Biochemist: The target is NAD(P)H-dependent oxidoreductase subunit E from Eubacteriales.

Its sequence is: MKRLQVQVCACNKCIMMGAMEIMENIESLKKLKVQLRLQTQIDLIMDKKICGDLSDDAAPVVIINDEVIEQATPEIVMEKIVKLTQRK

The starting minibinder is: SDEDEILESLLELAQVAIQTGDYKLLLVIMKILIRRYRKRRRKGDDDDDEDVDEAVVALFKRVLAMVREEGVSDEVIREIEEKARELIGAAQ

Predicted structure:
Amino acid sequence: MKRLQVQVCACNKCIMMGAMEIMENIESLKKLKVQLRLQTQIDLIMDKKICGDLSDDAAPVVIINDEVIEQATPEIVMEKIVKLTQRK
Amino acid sequence: SDEDEILESLLELAQVAIQTGDYKLLLVIMKILIRRYRKRRRKGDDDDDEDVDEAVVALFKRVLAMVREEGVSDEVIREIEEKARELIGAAQ
């Protein structure tokens, strides 16, 4: 079974800029796993240090496996997750 | 093609979101669909109006009708309609 790691920064700036909404959308997708026939396990990680040394302008920061997404939005993150969890 | 597979996956996700009453997720999926549908617009001219946008609007109206059948409050429906019009009418 493939695994997809999604890291959402939980620092104050990222939360203020919408990281919680991003997390909620990922949790919704995980709940629909059976109906969507997802064969990829989604590991969601929330950590205050995810954005590391990136500037405040990068918030919110999401990392999908090795890809760093700055100024993340729910639609950008969800689209990338769907691409990576296609049944191929 | 890869684009067709992504659109199919997004449409399936939208359908499941409707069936489970997850309307916040539905709006996110609709944002993605609208953006990708406009991206598929012909490189050729479309000197006419934007028939692609009309098709997206029609699809979204059908989705809203399905949402109304689920008994969602009028306030939530109105919020969904407002956001949809912003997404469709504004390439702001």

Structural biologist: The structures are computed models, so every effect on binding is a prediction rather than a measurement.

Biochemist: With the starting design as the reference, what does the binder replacement Leu13→Glu do?

Structural biologist: Leu13, in helix 1, rests against target Leu29 and Leu36. The mutant is expected to be a much weaker binder. No reliable complex emerges, probably because burying a carboxylate among leucines costs it its water and offers no partner in return.

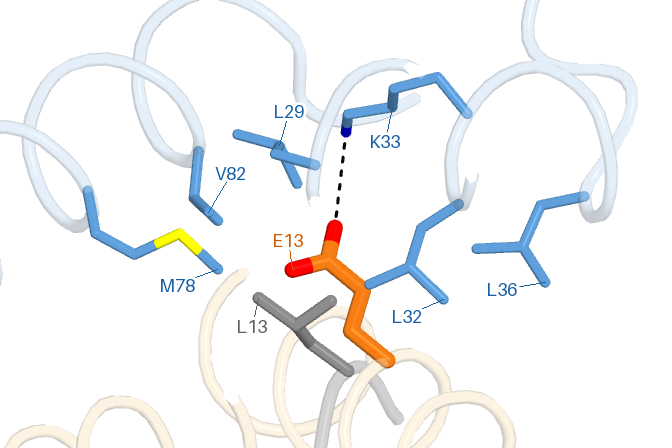
Leu13→Glu, with the old side chain in gray, the new one in orange, and target residues including Leu29 and Leu36 in blue. Only one of the repeated predictions is pictured each time, with dashes for its possible hydrogen bonds; the text counts only contacts that most of the models share.

Biochemist: What about Val28→Ala, in the binder's helix 2?

Structural biologist: Val28 sits against target Pro74 and Glu75. Predicted affinity is far lower with alanine, and the binder's placement becomes uncertain. Valine's branched side chain seems to fill space that a lone methyl group cannot.

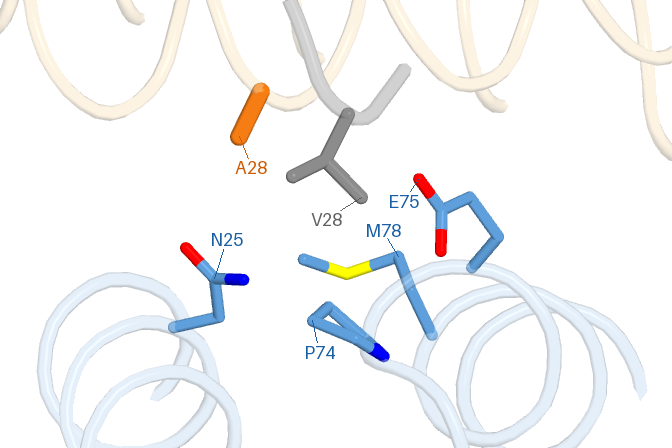
Val28→Ala beside target Pro74, Glu75 and Met78.

Biochemist: How does Leu10→Lys fare in helix 1?

Structural biologist: Binder Leu10 touches target Val82. The replacement is predicted to weaken binding greatly, leaving no trustworthy binding mode. A charged amine is presumably a poor substitute for leucine's nonpolar tip beside a valine.

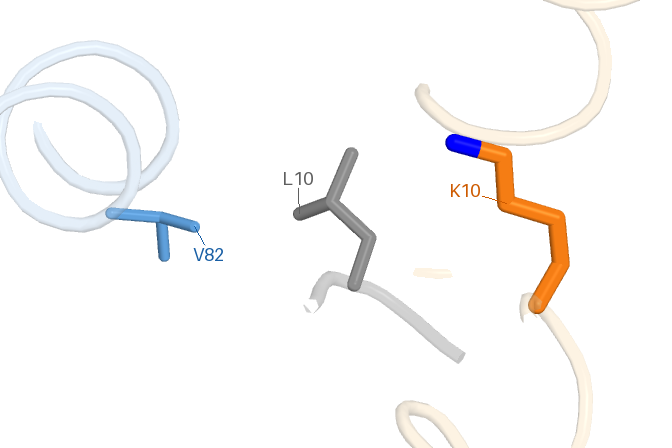
Leu10→Lys, laid onto the earlier design's pose, near target Val82.

Biochemist: And Val16→Ala, further along that helix?

Structural biologist: Val16 contacts target Leu32, Gln35 and Leu36. The mutant ranks about the same, so the reference stays. Alanine loses Gln35 but still reaches both leucines, which may be all this position needs.

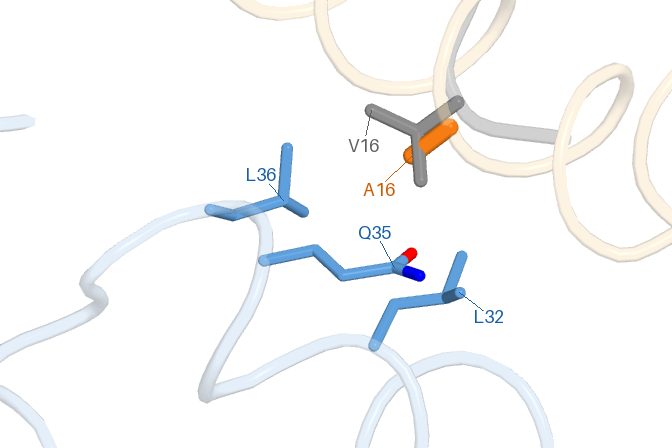
Val16→Ala with target Leu32, Gln35 and Leu36.

Biochemist: What happens with Leu13→Gln?

Structural biologist: This again replaces the binder leucine facing target Leu29 and Leu36. It ranks far lower, with no dependable docking arrangement. Since glutamine is neutral, the trouble at this position is likely polarity in general, beyond glutamate's charge.

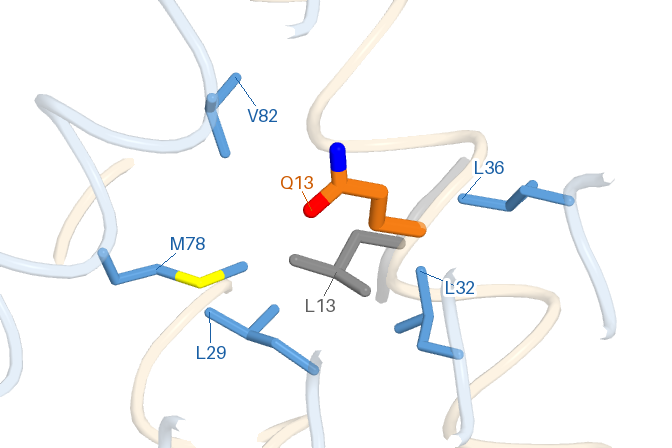
Leu13→Gln among target Leu29, Leu32 and Leu36.

Biochemist: What does Ile32→Lys do in the binder's helix 2?

Structural biologist: Ile32 lies across target Glu75, Met78 and Glu79. The mutant is expected to be a far weaker binder, and its position on the target is unresolved. The glutamates might look inviting for lysine, but the site apparently needs nonpolar bulk against the methionine and the glutamates' carbon stems.

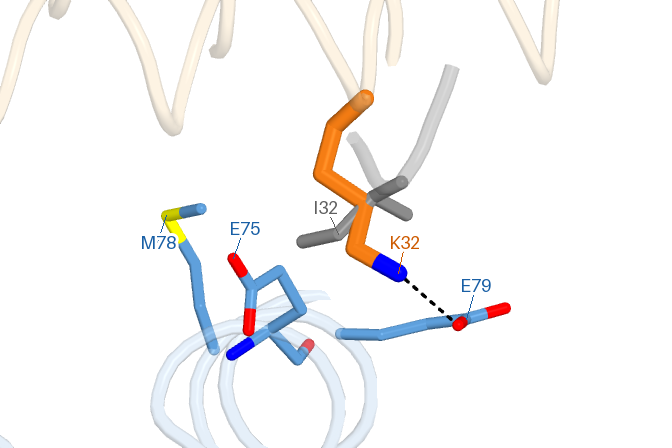
Ile32→Lys facing target Glu75, Met78 and Glu79.

Biochemist: How about Ser9→Thr in helix 1?

Structural biologist: Binder Ser9 only grazes target Val82 and Gln86. Threonine is predicted to strengthen binding, and this mutant becomes the reference. Thr9 settles against Val82, plausibly through its extra methyl group.

Other contacts shift and may contribute. Binder Glu12 now lies against target Arg37 in a salt bridge, binder Leu13 trades target Leu29 for Leu38, and binder Val16 leaves target Leu32 and Leu36.

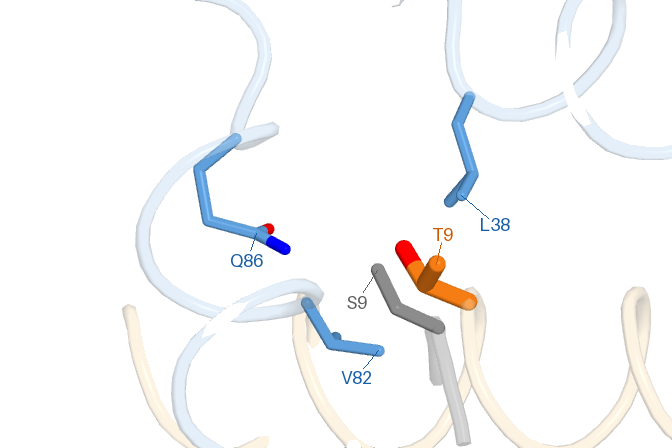
Ser9→Thr near target Leu38, Val82 and Gln86.

Biochemist: With Thr9 in place, what comes of Asp22→Leu?

Structural biologist: Asp22, in the loop after the binder's helix 1, hydrogen-bonds to target Ser28 and forms a salt bridge with target Lys31. Predicted affinity is essentially unchanged, and the aspartate stays. Leucine leans on those same residues, so its packing may offset the lost polar interactions.

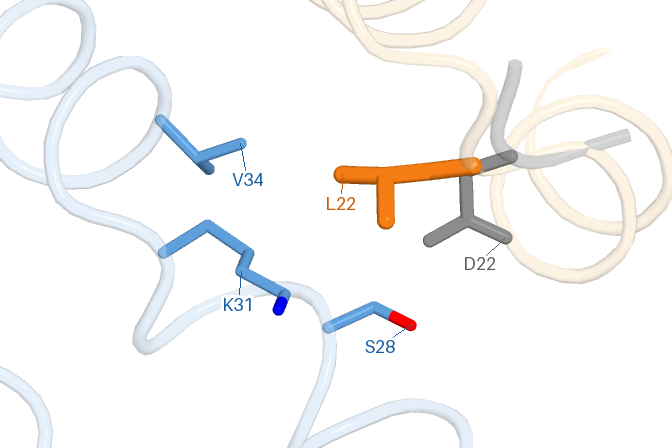
Asp22→Leu beside target Ser28, Lys31 and Val34.

Biochemist: And Ile29→Leu in the binder's helix 2?

Structural biologist: Ile29 has no persistent contact with the target. The mutant ranks about level with the reference and is not kept. Leucine does reach target Met78, but that contact appears to add little.

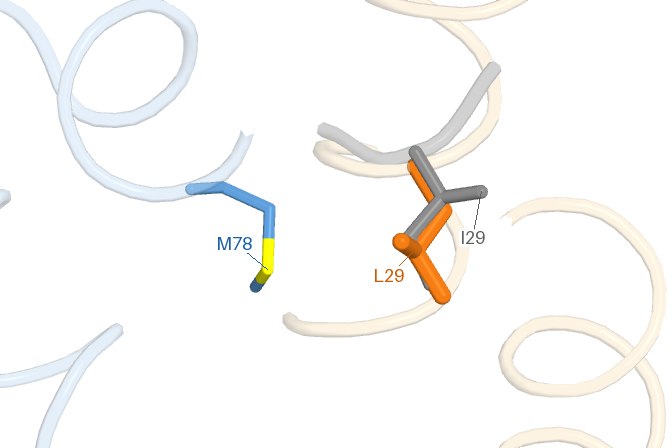
Ile29→Leu next to target Met78.

Biochemist: What is the effect of Glu12→Tyr in helix 1?

Structural biologist: Binder Glu12 rests on target Arg37 and pairs with its charge. Predicted binding hardly changes, so the reference holds. Tyrosine lies against target Val34 and Arg37, while binder Glu8 takes over the salt bridge. Among other shifts, binder Leu13 returns to target Leu29 and binder Ile6 loses target Lys83. The gains and losses may simply cancel.

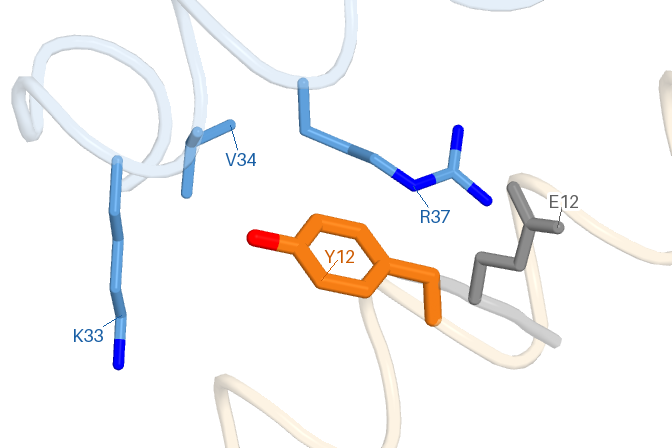
Glu12→Tyr with target Lys33, Val34 and Arg37.

Biochemist: How does Leu10→Gly compare?

Structural biologist: In this reference, binder Leu10 just brushes target Val82. The mutant ranks far lower and cannot be placed on the target with confidence. Glycine removes the nonpolar side chain and tends to loosen helices, so the loss may involve the binder's own structure as well as that light contact.

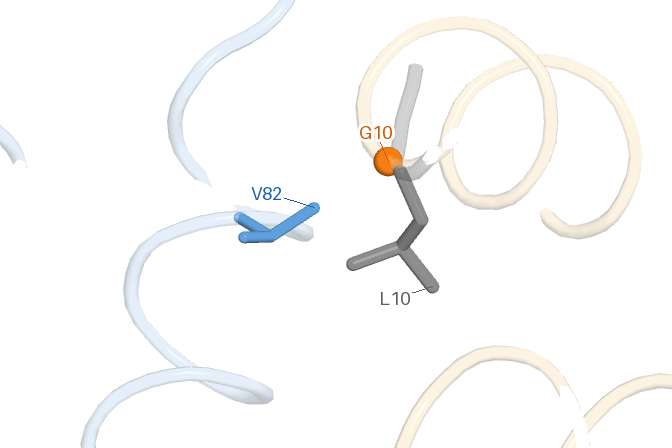
Leu10→Gly near target Val82.

Biochemist: What about Lys24→Ser in helix 2?

Structural biologist: Binder Lys24 makes only glancing contact with target Glu24. The mutant is expected to be a much stronger binder and becomes the reference, carrying Thr9 and Ser24.

Serine itself scarcely reaches target Asn25. Elsewhere, binder Leu13 regains target Leu29 in place of Leu38, binder Val16 regains target Leu32, and binder Val28 adds target Met78. Binder Glu12 stops resting on target Arg37, and binder Asp22 loses its salt bridge to target Lys31. Removing the long lysine may let the nonpolar faces seat better.

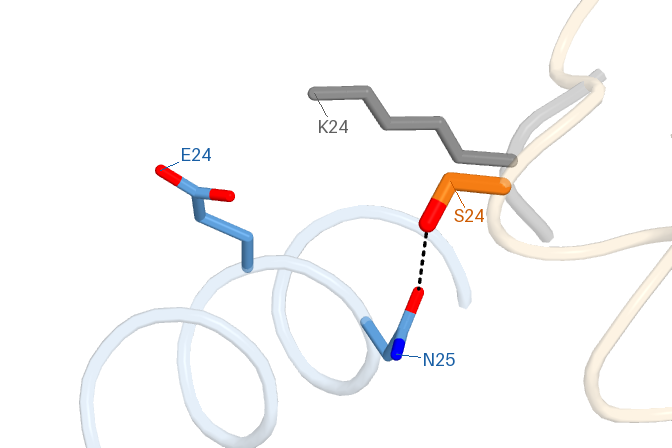
Lys24→Ser beside target Glu24 and Asn25.

Biochemist: What does Lys31→Arg do in that same binder helix?

Structural biologist: Binder Lys31 lies along target Glu75 and forms a salt bridge with it. Arginine is predicted to weaken binding sharply. It keeps those interactions, but the nonpolar contacts that binder Leu13, Val16 and Val28 gained with Ser24 disappear, and helix 1 instead picks up target Lys33, Arg37 and Leu38. The broader guanidinium group may push the binder into a less favorable seating.

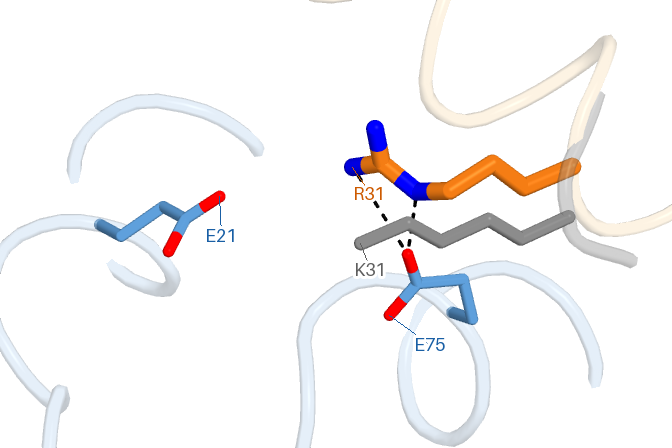
Lys31→Arg near target Glu21 and Glu75.

Biochemist: And Leu10→Asp?

Structural biologist: Binder Leu10 sits against target Val82 in the current reference. Predicted affinity is much lower, and no convincing complex forms in the model. Like lysine and glycine, aspartate takes away a nonpolar side chain that suits a helix, which is the likeliest common cause.

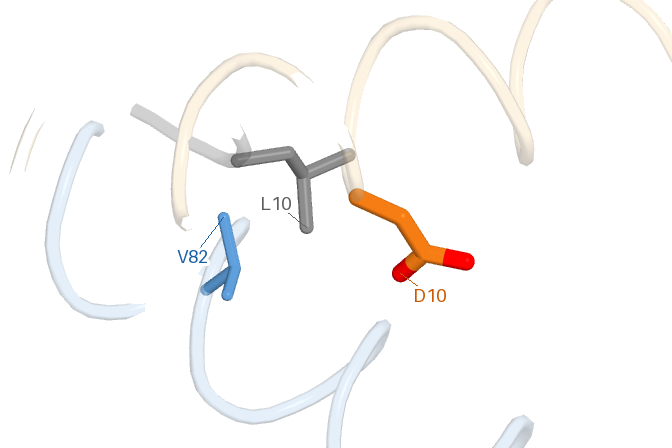
Leu10→Asp facing target Val82.

Biochemist: How does Asp22→Leu fare on the reference that carries Ser24?

Structural biologist: Here binder Asp22 hydrogen-bonds to target Ser28, without the earlier salt bridge. The mutant ranks far lower. Leucine touches target Ser28 and Leu32, and binder Leu25 also meets Ser28, but the hydrogen bond is gone. That bond may matter more in this seating, although the contacts do not fully explain why the same replacement is neutral alongside Lys24.

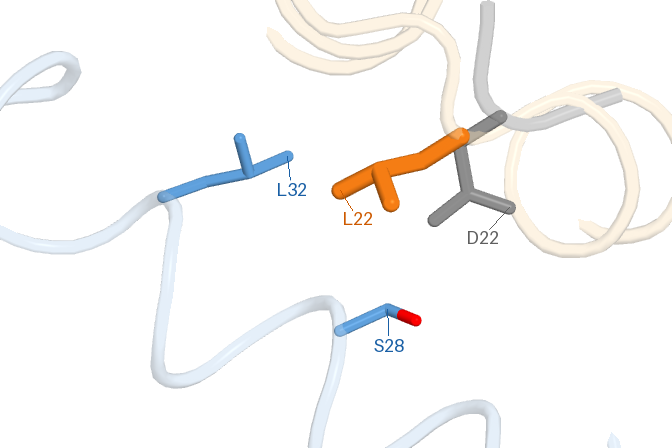
Asp22→Leu with target Ser28 and Leu32.

Biochemist: What happens with Ile32→Ala?

Structural biologist: Binder Ile32 still spans target Glu75, Met78 and Glu79. The mutant is expected to be a weaker binder. Alanine keeps only Glu75, and among other rearrangements, binder Leu10 reaches target Met78 while binder Leu13 and Val16 lose target Leu29 and Leu32. Together with the lysine result, this suggests the position needs both size and nonpolar character.

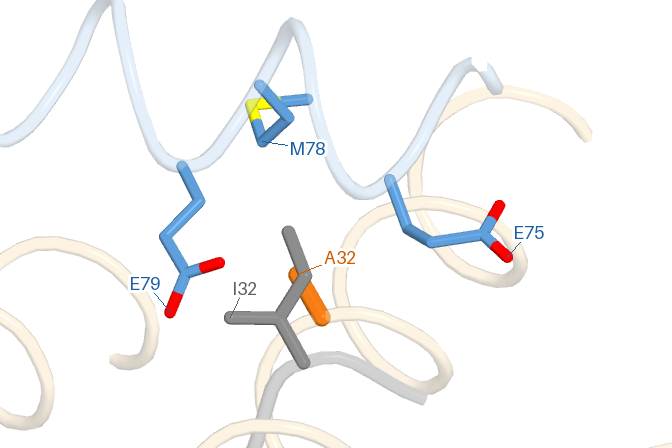
Ile32→Ala beside target Glu75, Met78 and Glu79.

Biochemist: How about Arg36→Lys, further along helix 2?

Structural biologist: Binder Arg36 forms a salt bridge with target Glu79, close to the like charge of target Lys83. Predicted affinity is far lower with lysine. The salt bridge survives, so the contacts offer no clear explanation. Arginine's reach or its flat hydrogen-bonding group may matter.

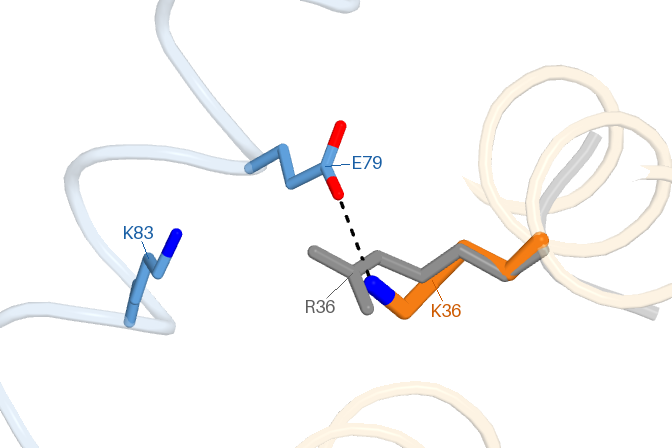
Arg36→Lys near target Glu79 and Lys83.

Biochemist: What does Lys83→Leu do in the binder's helix 4?

Structural biologist: The binder's own Lys83 makes no lasting contact with the target. The mutant ranks about the same and is not carried forward. Leucine makes none either, as expected for a position away from the interface.

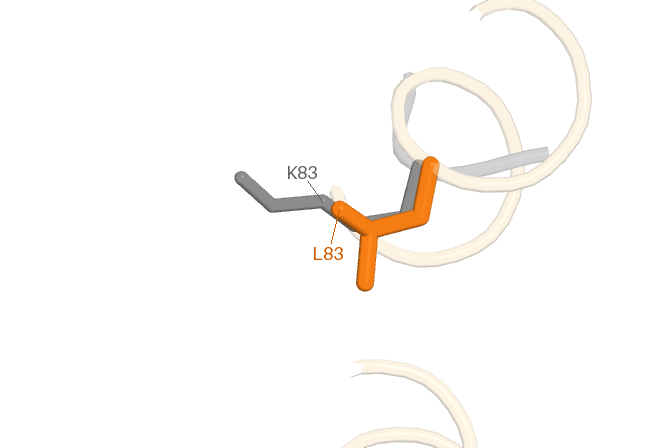
Lys83→Leu on the binder, with no target residue close enough to draw.

Biochemist: And Arg36→Trp?

Structural biologist: This replaces the binder arginine paired with target Glu79 and near target Lys83. It is predicted to weaken binding greatly. Tryptophan lies against both residues and hydrogen-bonds to Glu79, but the salt bridge is lost. With lysine also disfavored, the site seems to need arginine's charge and shape together.

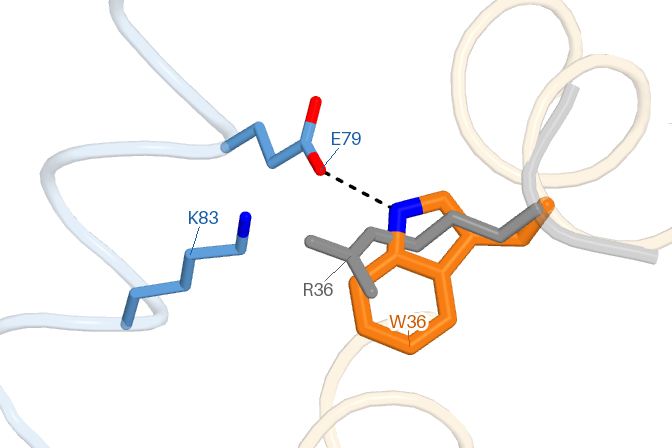
Arg36→Trp with target Glu79 and Lys83.

Biochemist: Which design comes out best overall?

Structural biologist: The one carrying Ser9→Thr and Lys24→Ser. It ranks far higher than the start, and its interface is predicted with confidence.

Its sequence is: SDEDEILETLLELAQVAIQTGDYSLLLVIMKILIRRYRKRRRKGDDDDDEDVDEAVVALFKRVLAMVREEGVSDEVIREIEEKARELIGAAQ

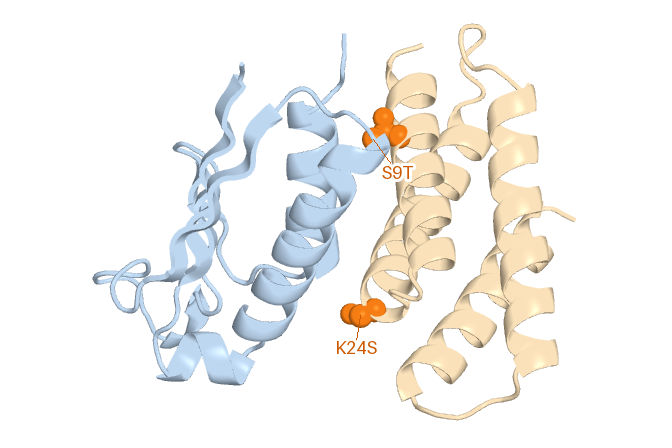
The whole final complex, with the target in pale blue, the binder in pale orange, and the side chains from Ser9→Thr and Lys24→Ser as orange spheres.

Biochemist: So what does this target want from a binder?

Structural biologist: The predictions favor a nonpolar center with specific polar contacts around it. On binder helix 1, they favor threonine at 9 and leucine at 10 against target Val82, and leucine at 13 against target Leu29, while position 16 tolerates alanine in the starting design. On helix 2, the branched Val28 and Ile32 cover target Pro74, Glu75, Met78 and Glu79.

Around that center, binder Lys31 pairs with target Glu75, binder Arg35 and Arg36 pair with target Glu79, and binder Asp22 hydrogen-bonds to target Ser28. Serine is strongly preferred to lysine at binder position 24, apparently for how it lets the helices sit.

The predictions argue against charged or polar side chains at binder positions 10, 13 and 32, against shrinking 10, 28 or 32, and against leucine at 22 once Ser24 is present. They also disfavor tryptophan at 36 and exchanging lysine and arginine at 31 or 36, where keeping the salt bridge is not enough to keep the predicted affinity.